# Nanobody mutants against a bacterial DUF4099 domain-containing protein

The nanobody covered a largely hydrophobic surface of its target, a bacterial DUF4099 domain-containing protein. This surface comprised one side of a helix, several strands and a loop bearing a proline and a valine.

Target sequence: MNTNQNARHIYKAEDIDWNGLEAAGISKKQLETSGDMELLLQGKETEIVPLKLRTPVISLTMDATLKLVPDGNGRPVMEINGLRQKETPEI

Starting nanobody sequence: EVQLVESGGGLVQPGGSLTLSCAASGFMFDFASTAWYRQAPGKKRELVAFIFEAVGIYYMDSVKGRFTISRDNAKNSVYLQMNSLRAEDTAVYYCAADQEFDYDSSWGQGTLVTVSS

Predicted complex (target, then binder):
């Protein structure tokens, strides 16, 4: 689908380390399907995305927005902004 | 021996700043993810921020815009820059990191942050 897109990408999808993000529970395919990838590549904040992030040190189910921000070298890093944090069961 | 050591806690006035450090030693593997937790007296421990690999960063809602997590791989350390501190930020702050070779995680001893007039 490529009609009347006037938005300019300031990031390239290939510059994002999707292997690391997929391992934490952030799916490239889901962001592409929802249309949020276009927002990310334009440097914009996504719509609300339900996330389940699991590593040995965190287990987090939340609604969040995502945004690409540059690190000190200008590389894109995914910033995850929790809107209302839902913790896993206590203890 | 695997160790995580927090430092940088202390007493600070509301509106002030502190930088917490978490230094790791004894690892034979790369860090995959690192989290900062905090626990105030009589309250449950809560996740403040985490950084996973070199690619993603999370902040809890109440610290967004005030706290910044960062990592220095050359020093095998993770930092939490805390600005615009409030009394509600008073807590013992812990860092935790996953270890690639099993499901266990490593935790530091904690560093106390007190925000008071």
């Amino acid at each position: 689908m490529n009609t009347n897109q006037n938005a300019r990408h300031i990031y390239k999808a290939e510059d994002i380390d999707w292997n690391g993000l997929e391992a934490a529970g952030i799916s490239k395919k889901q962001l592409e399907t929802s249309g949020d990838m276009e927002l990310l590549l334009q440097g914009k904040e996504t719509e609300i995305v339900p996330l389940k992030l699991r590593t040995p040190v965190i287990s987090l189910t939340m609604d969040a927005t995502l945004k690409l921000v540059p690190d000190g070298n200008g590389r894109p890093v995914m910033e995850i902004n929790g809107l209302r944090q839902k913790e896993t069961p206590e203890i | 021996e695997v160790q995580l050591v927090e430092s940088g806690g202390g007493l600070v006035q509301p509106g002030g700043s502190l930088t917490l450090s978490c230094a790791a030693s004894g690892f034979m593997f790369d860090f995959a993810s690192t989290a900062w937790y905090r626990q105030a007296p009589g309250k449950k421990r809560e996740l403040v921020a985490f950084i996973f690999e070199a690619v993603g960063i999370y902040y809890m809602d109440s610290v967004k815009g005030r706290f910044t997590i960062s990592r220095d791989n050359a020093k095998n350390s993770v930092y939490l820059q805390m600005n615009s501190l409030r009394a509600e930020d008073t807590a013992v702050y812990y860092c935790a990191a996953d270890q690639e070779f099993d499901y266990d995680s490593s935790w530091g001893q904690g560093t106390l942050v007190t925000v008071s007039s």

Residues are numbered sequentially along each chain, not by an antibody convention. All structures, and all verdicts on whether a mutation strengthened, weakened or maintained binding, were computed rather than measured.

In the starting model, the binder's CDR2 ran along a target strand, making backbone hydrogen bonds to Met78 and Ile80. Its CDR3 and part of its framework faced target Pro56, Val57 and Ile58. Each mutant was made from and compared with the current lead, initially the starting design.

## 1. Tyr103Trp

Tyr103Trp, in CDR3, was equivalent to the starting design by the score. Tyrosine only grazed target Pro56, and the larger tryptophan did the same, so the extra aromatic surface apparently found no partner. The mutation was not kept.

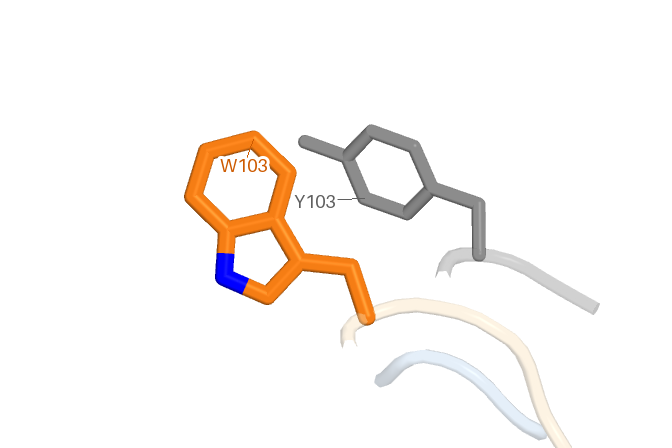
Tyr103Trp, with the old side chain in gray and the new in orange; target residues, blue in close-ups, are too distant to appear here. In every panel, a dashed line is a polar contact in that particular model; the discussion ignores those that don't recur across predictions.

## 2. Phe52Leu

The calculation was indifferent to Phe52Leu in CDR2, and phenylalanine stayed. Its ring had rested against target Leu21, Ala24 and Ile80, whereas leucine retained only Ala24. Binder Leu47 also lost contact with target Ile58, but binder Glu53 no longer sat near the like-charged target Asp17. Relief of that repulsion may have offset the reduced packing.

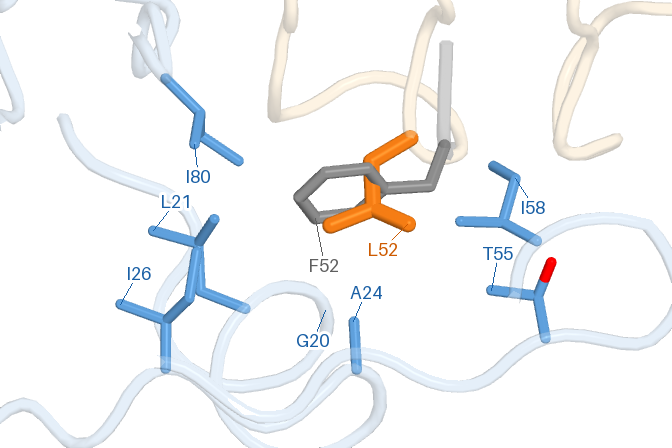
Phe52Leu among target residues including Leu21, Ala24, Thr55 and Ile80.

## 3. Asp98Gly

Asp98Gly, in CDR3, gave a comparable predicted binder and was set aside. Aspartate had lain against target Pro56, while glycine made only faint contact with Pro56 and Val57. The acidic side chain seemed to offer little net benefit beside this nonpolar loop.

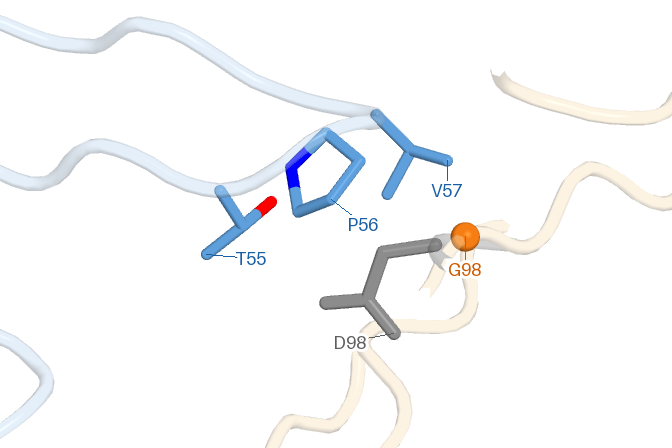
Asp98Gly beside target Thr55, Pro56 and Val57.

## 4. Tyr103Asn

Tyr103Asn was neither favored nor disfavored by the calculation, leaving the current lead in place. The small amide skimmed target Pro56 just as the ring had, suggesting that this CDR3 position did not need to be aromatic.

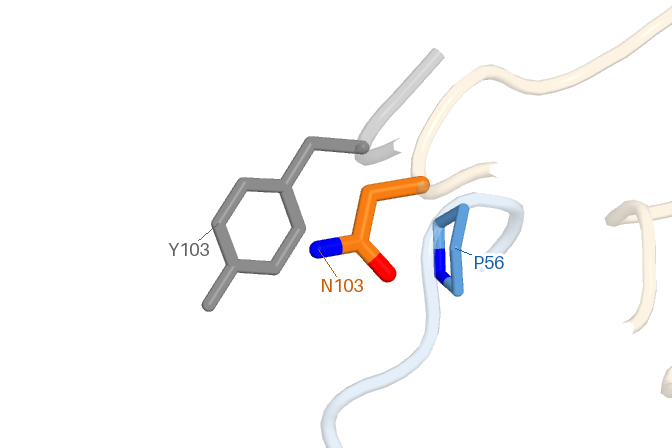
Tyr103Asn with target Pro56.

## 5. Tyr58Leu

The CDR2 mutant Tyr58Leu was far superior by the score and became the current lead. Tyrosine had contacted target Leu60, Met62, Ile80 and Gln85, with a hydrogen bond to the last. Leucine kept only Met62 and Ile80, and binder Ile57 lost its contact with target Val77.

The gains lay just along the chain. Binder Tyr59 added a backbone hydrogen bond with target Gly82, binder Met60 settled against that glycine, and binder Asp61 hydrogen-bonded to target Asn81. The compact leucine probably suited the hydrophobic patch while letting the neighboring backbone approach more closely, extending the strand pairing.

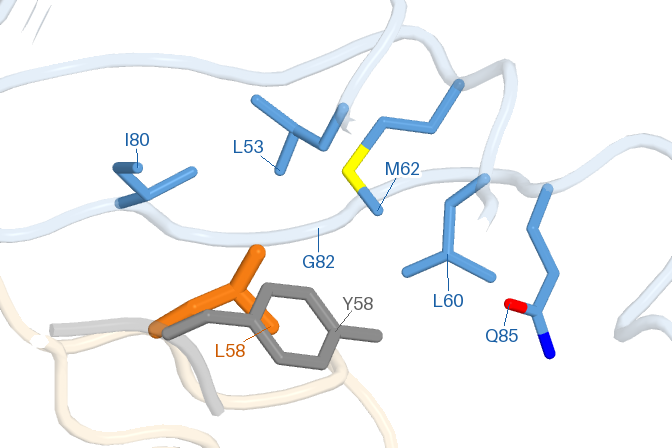
Tyr58Leu with target Leu53, Leu60, Met62, Ile80, Gly82 and Gln85.

## 6. Tyr59Gln

Tyr59Gln, at the next CDR2 position, produced a poorer predicted binder and was dropped. Glutamine preserved the backbone hydrogen bonds to target Ile80 and Gly82, so the contacts did not explain the decline. Tyrosine's general preference for strand conformations may have helped to steady this segment.

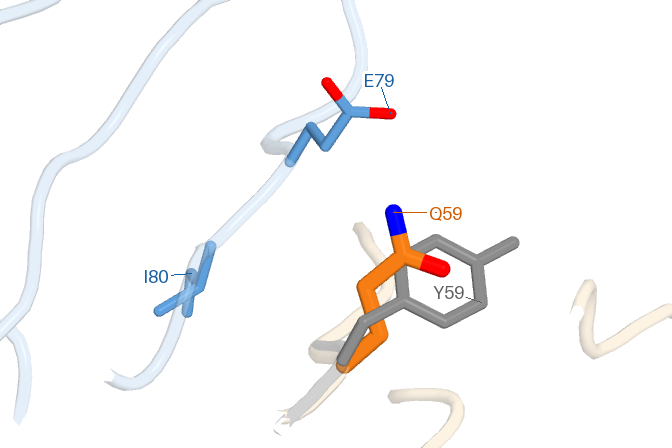
Tyr59Gln next to target Glu79 and Ile80.

## 7. Asp98Ser

The calculation favored Asp98Ser, which joined Tyr58Leu in the current lead. Serine maintained the contact with target Pro56. Binder Ser105 gained a hydrogen bond to that proline's backbone and binder Ala35 met target Val57, although binder Val55 lost contact with target Asp17.

A small, neutral side chain plausibly let the target loop sit more snugly against CDR3. Removing the charge was unlikely to be the whole reason, because glycine had also done that without benefit. Serine, unlike glycine, still offered the proline a surface to rest on.

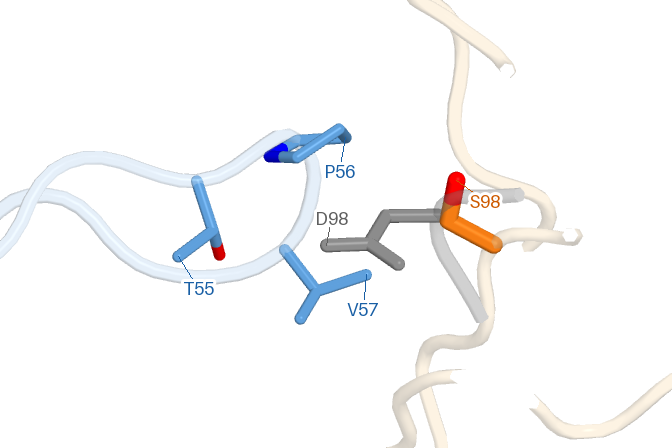
Asp98Ser alongside target Thr55, Pro56 and Val57.

## 8. Ile57Thr

Ile57Thr, in CDR2, was level with the current lead by the score and was not adopted. Backbone hydrogen bonds to target Met78 and Ile80 persisted, consistent with both beta-branched residues suiting a strand. Binder Tyr59 reached target Glu79 and binder Lys64 formed a salt bridge with target Glu45, to no evident advantage.

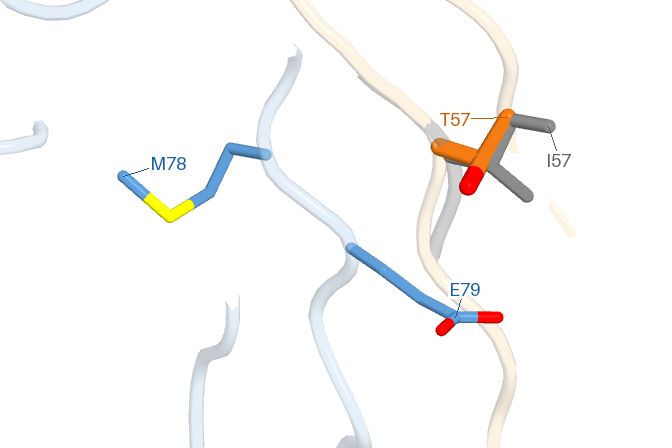
Ile57Thr near target Met78 and Glu79.

## 9. Ala35Phe

Ala35Phe, in CDR1, was strongly disfavored by the calculation, so alanine remained. Both side chains contacted target Val57, but with phenylalanine, binder Tyr37 lost its hydrogen bond to the Val57 backbone and binder Ala96 lost its packing there. Binder Leu47 also parted from target Leu60.

The ring was probably too bulky for the space that received the target loop. New contacts elsewhere, including binder Tyr37 with target Ile91 and binder Met60 with target Gln85, did not compensate.

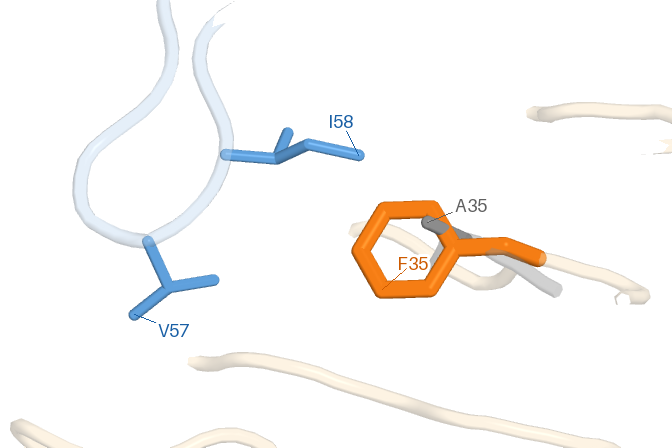
Ala35Phe with target Val57 and Ile58.

## 10. Val55Phe

Val55Phe, in CDR2, made neither a better nor a poorer predicted binder, and valine was retained. Both residues lay against target Gly20 and Leu21 and shared a backbone hydrogen bond with Met78. The ring additionally reached target Asp17, and binder Asp61 gained packing against target Asn81. There appeared to be room for bulk here, but little reward.

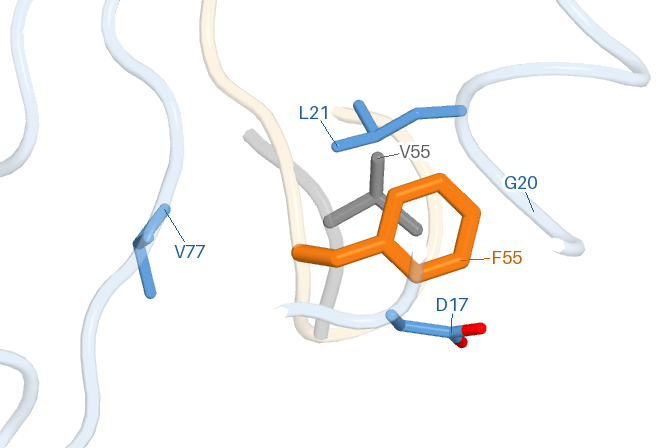
Val55Phe beside target Asp17, Gly20, Leu21 and Val77.

## 11. Tyr103Ala

By the score, Tyr103Ala was on a par with the current lead, which stood. Alanine had the same glancing contact with target Pro56 as tyrosine, implying that the ring contributed little to the interface.

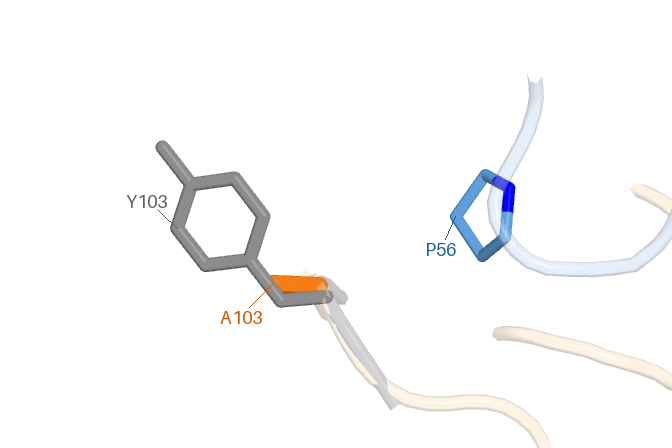
Tyr103Ala near target Pro56.

## 12. Gly56Ala

Gly56Ala, in CDR2, yielded a better predicted binder and was carried forward. Glycine had lightly touched target Val77 and Met78, and alanine extended these light contacts to Leu21 and Ile80. Binder Phe52 also gained packing against target Ala23 and Thr55, as did binder Tyr37 against target Ile58.

The methyl group may have partly filled a hydrophobic gap between the target's helix and strand. Since its own contacts were slight, it may instead have acted by stiffening CDR2 and positioning its neighbors.

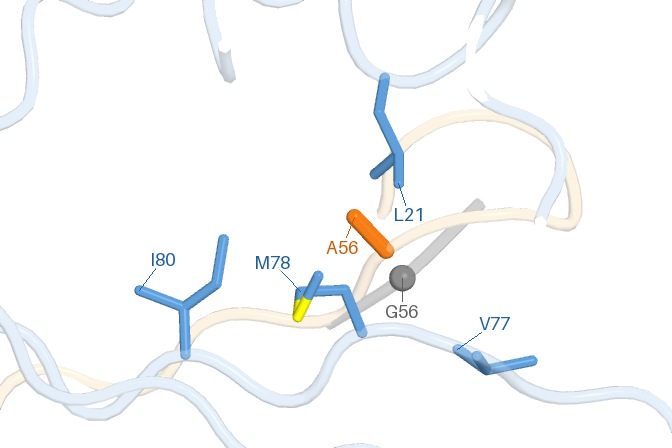
Gly56Ala among target Leu21, Val77, Met78 and Ile80.

## 13. Asp104Ala

The calculation showed no clear preference for or against Asp104Ala in CDR3, and aspartate stayed. It had only brushed target Pro56, and alanine had no consistent target contact, as expected of a peripheral position. Binder Leu47 gained contact with target Ile58 without changing the verdict.

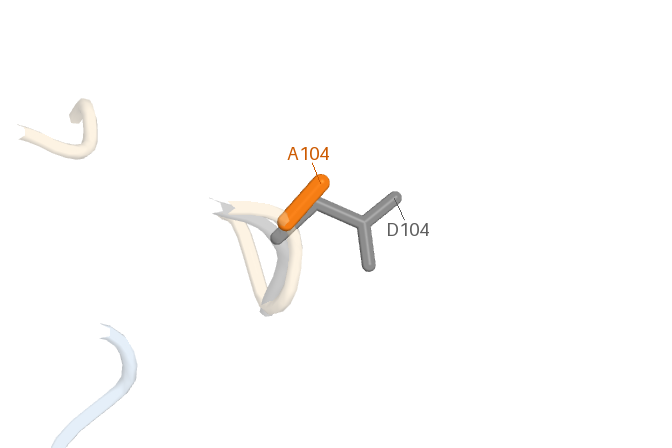
Asp104Ala, with no target residue near enough to be drawn.

## 14. Ser33Asp

The CDR1 mutant Ser33Asp was inferior by the score and was discarded. Serine, hydrogen-bonded to target Thr55 in the starting model, only grazed Val57 in the current lead. Aspartate made weak contacts with Thr55, Pro56 and Val57.

Binder Ala35 and Ala96 both lost their packing against target Val57, and binder Tyr37 lost target Ile58. Gains elsewhere, including a salt bridge from binder Lys64 to target Glu45, were insufficient. A carboxylate is costly to strip of water, and it probably unsettled the fit of this nonpolar loop.

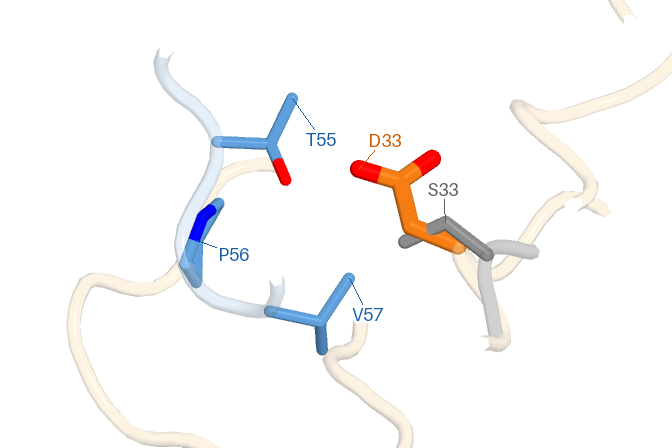
Ser33Asp next to target Thr55, Pro56 and Val57.

## 15. Tyr103Arg

Tyr103Arg was a similar predicted binder to the current lead and did not replace it. Arginine, like tyrosine, scarcely met target Pro56. Neither the positive charge nor an accompanying salt bridge between binder Lys64 and target Glu45 appeared to matter.

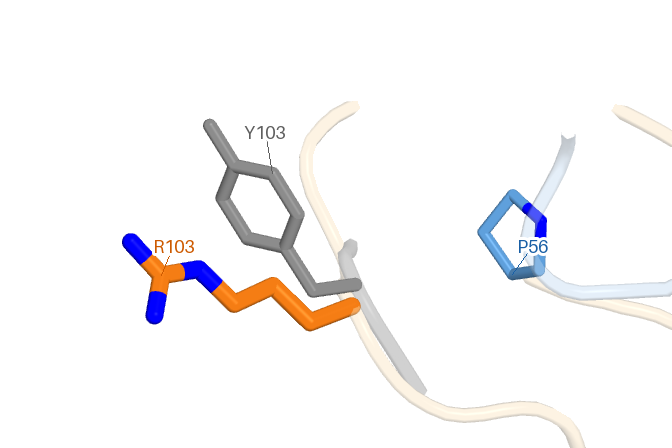
Tyr103Arg beside target Pro56.

## 16. Tyr103Phe

Tyr103Phe was neutral in the calculation and was not kept. Removing the hydroxyl left the marginal contact with target Pro56 unchanged, in keeping with the other substitutions at this position.

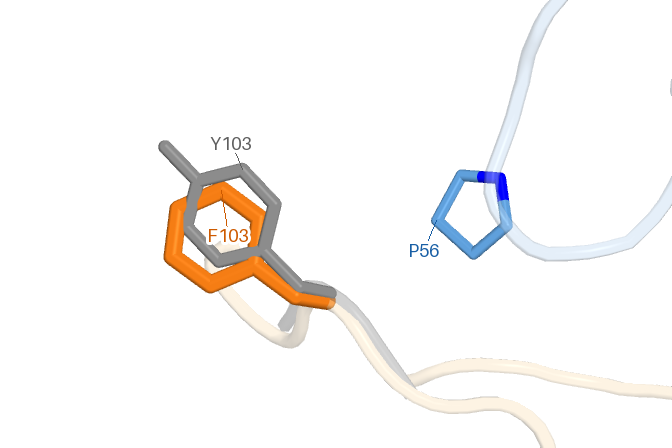
Tyr103Phe shown with target Pro56.

## 17. Phe52Asn

Phe52Asn gave a far poorer predicted binder and was rejected. In the current lead, this CDR2 ring lay against target Ala23, Ala24 and Thr55, whereas asparagine only skimmed Gly20 and Ala24. Binder Tyr37, Phe50 and Ala96 lost contact with target Ile58, Thr55 and Val57, respectively, although binder Leu47 picked up Ile58.

Leucine had been tolerated here in an earlier background. The position therefore seemed to need hydrophobic bulk against the helix, though not necessarily a ring.

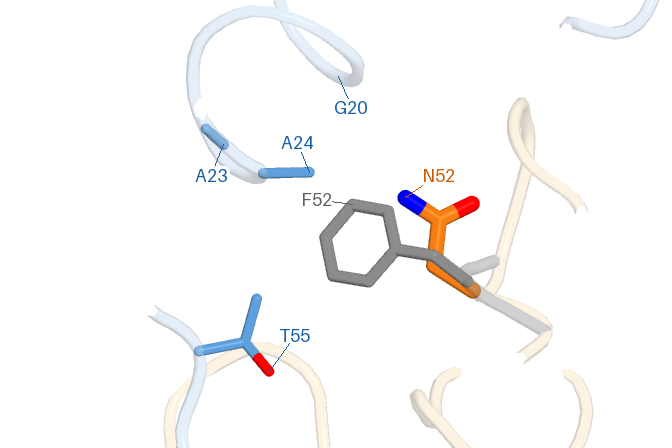
Phe52Asn with target Gly20, Ala23, Ala24 and Thr55.

## The final design and what the target wants

The best design combined Gly56Ala, Tyr58Leu and Asp98Ser. It was far superior to the start by the score, and its interface was predicted with confidence.

Final nanobody sequence: EVQLVESGGGLVQPGGSLTLSCAASGFMFDFASTAWYRQAPGKKRELVAFIFEAVAILYMDSVKGRFTISRDNAKNSVYLQMNSLRAEDTAVYYCAASQEFDYDSSWGQGTLVTVSS

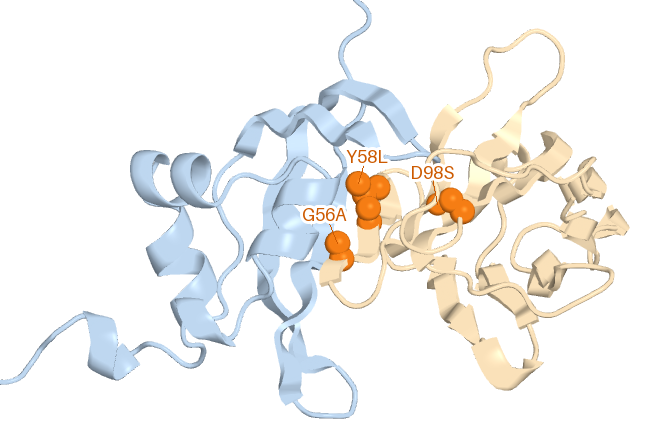
The final complex, with the target in pale blue, the binder in pale orange and the side chains of binder Ala56, Leu58 and Ser98 as orange spheres.

The predictions favored a binder that paired closely with the target's strand. Binder Val55, Ile57, Tyr59 and Asp61 supplied backbone hydrogen bonds along target Met78, Ile80 and Gly82. Within that binder segment, leucine was much preferred to tyrosine at position 58, facing target Met62 and Ile80. Alanine was preferred to glycine at 56, and tyrosine to glutamine at 59. Against the target helix, the calculation called for a sizable hydrophobic residue at binder position 52, with phenylalanine or leucine acceptable and the polar asparagine one to avoid.

Around target Pro56 and Val57, the favored lining was small and uncharged: binder Ser33, Ala35 and Ser98, supported in the model by the untested Tyr37, Phe50, Ala96 and Ser105. The predictions argued against a bulky ring at 35 or an acidic residue at 33. Substitutions at the peripheral binder positions 103 and 104 left predicted binding essentially unchanged, and added contacts alone did not guarantee a gain. The favored mutations were those accompanied by a closer fit of the surrounding binder residues to the target.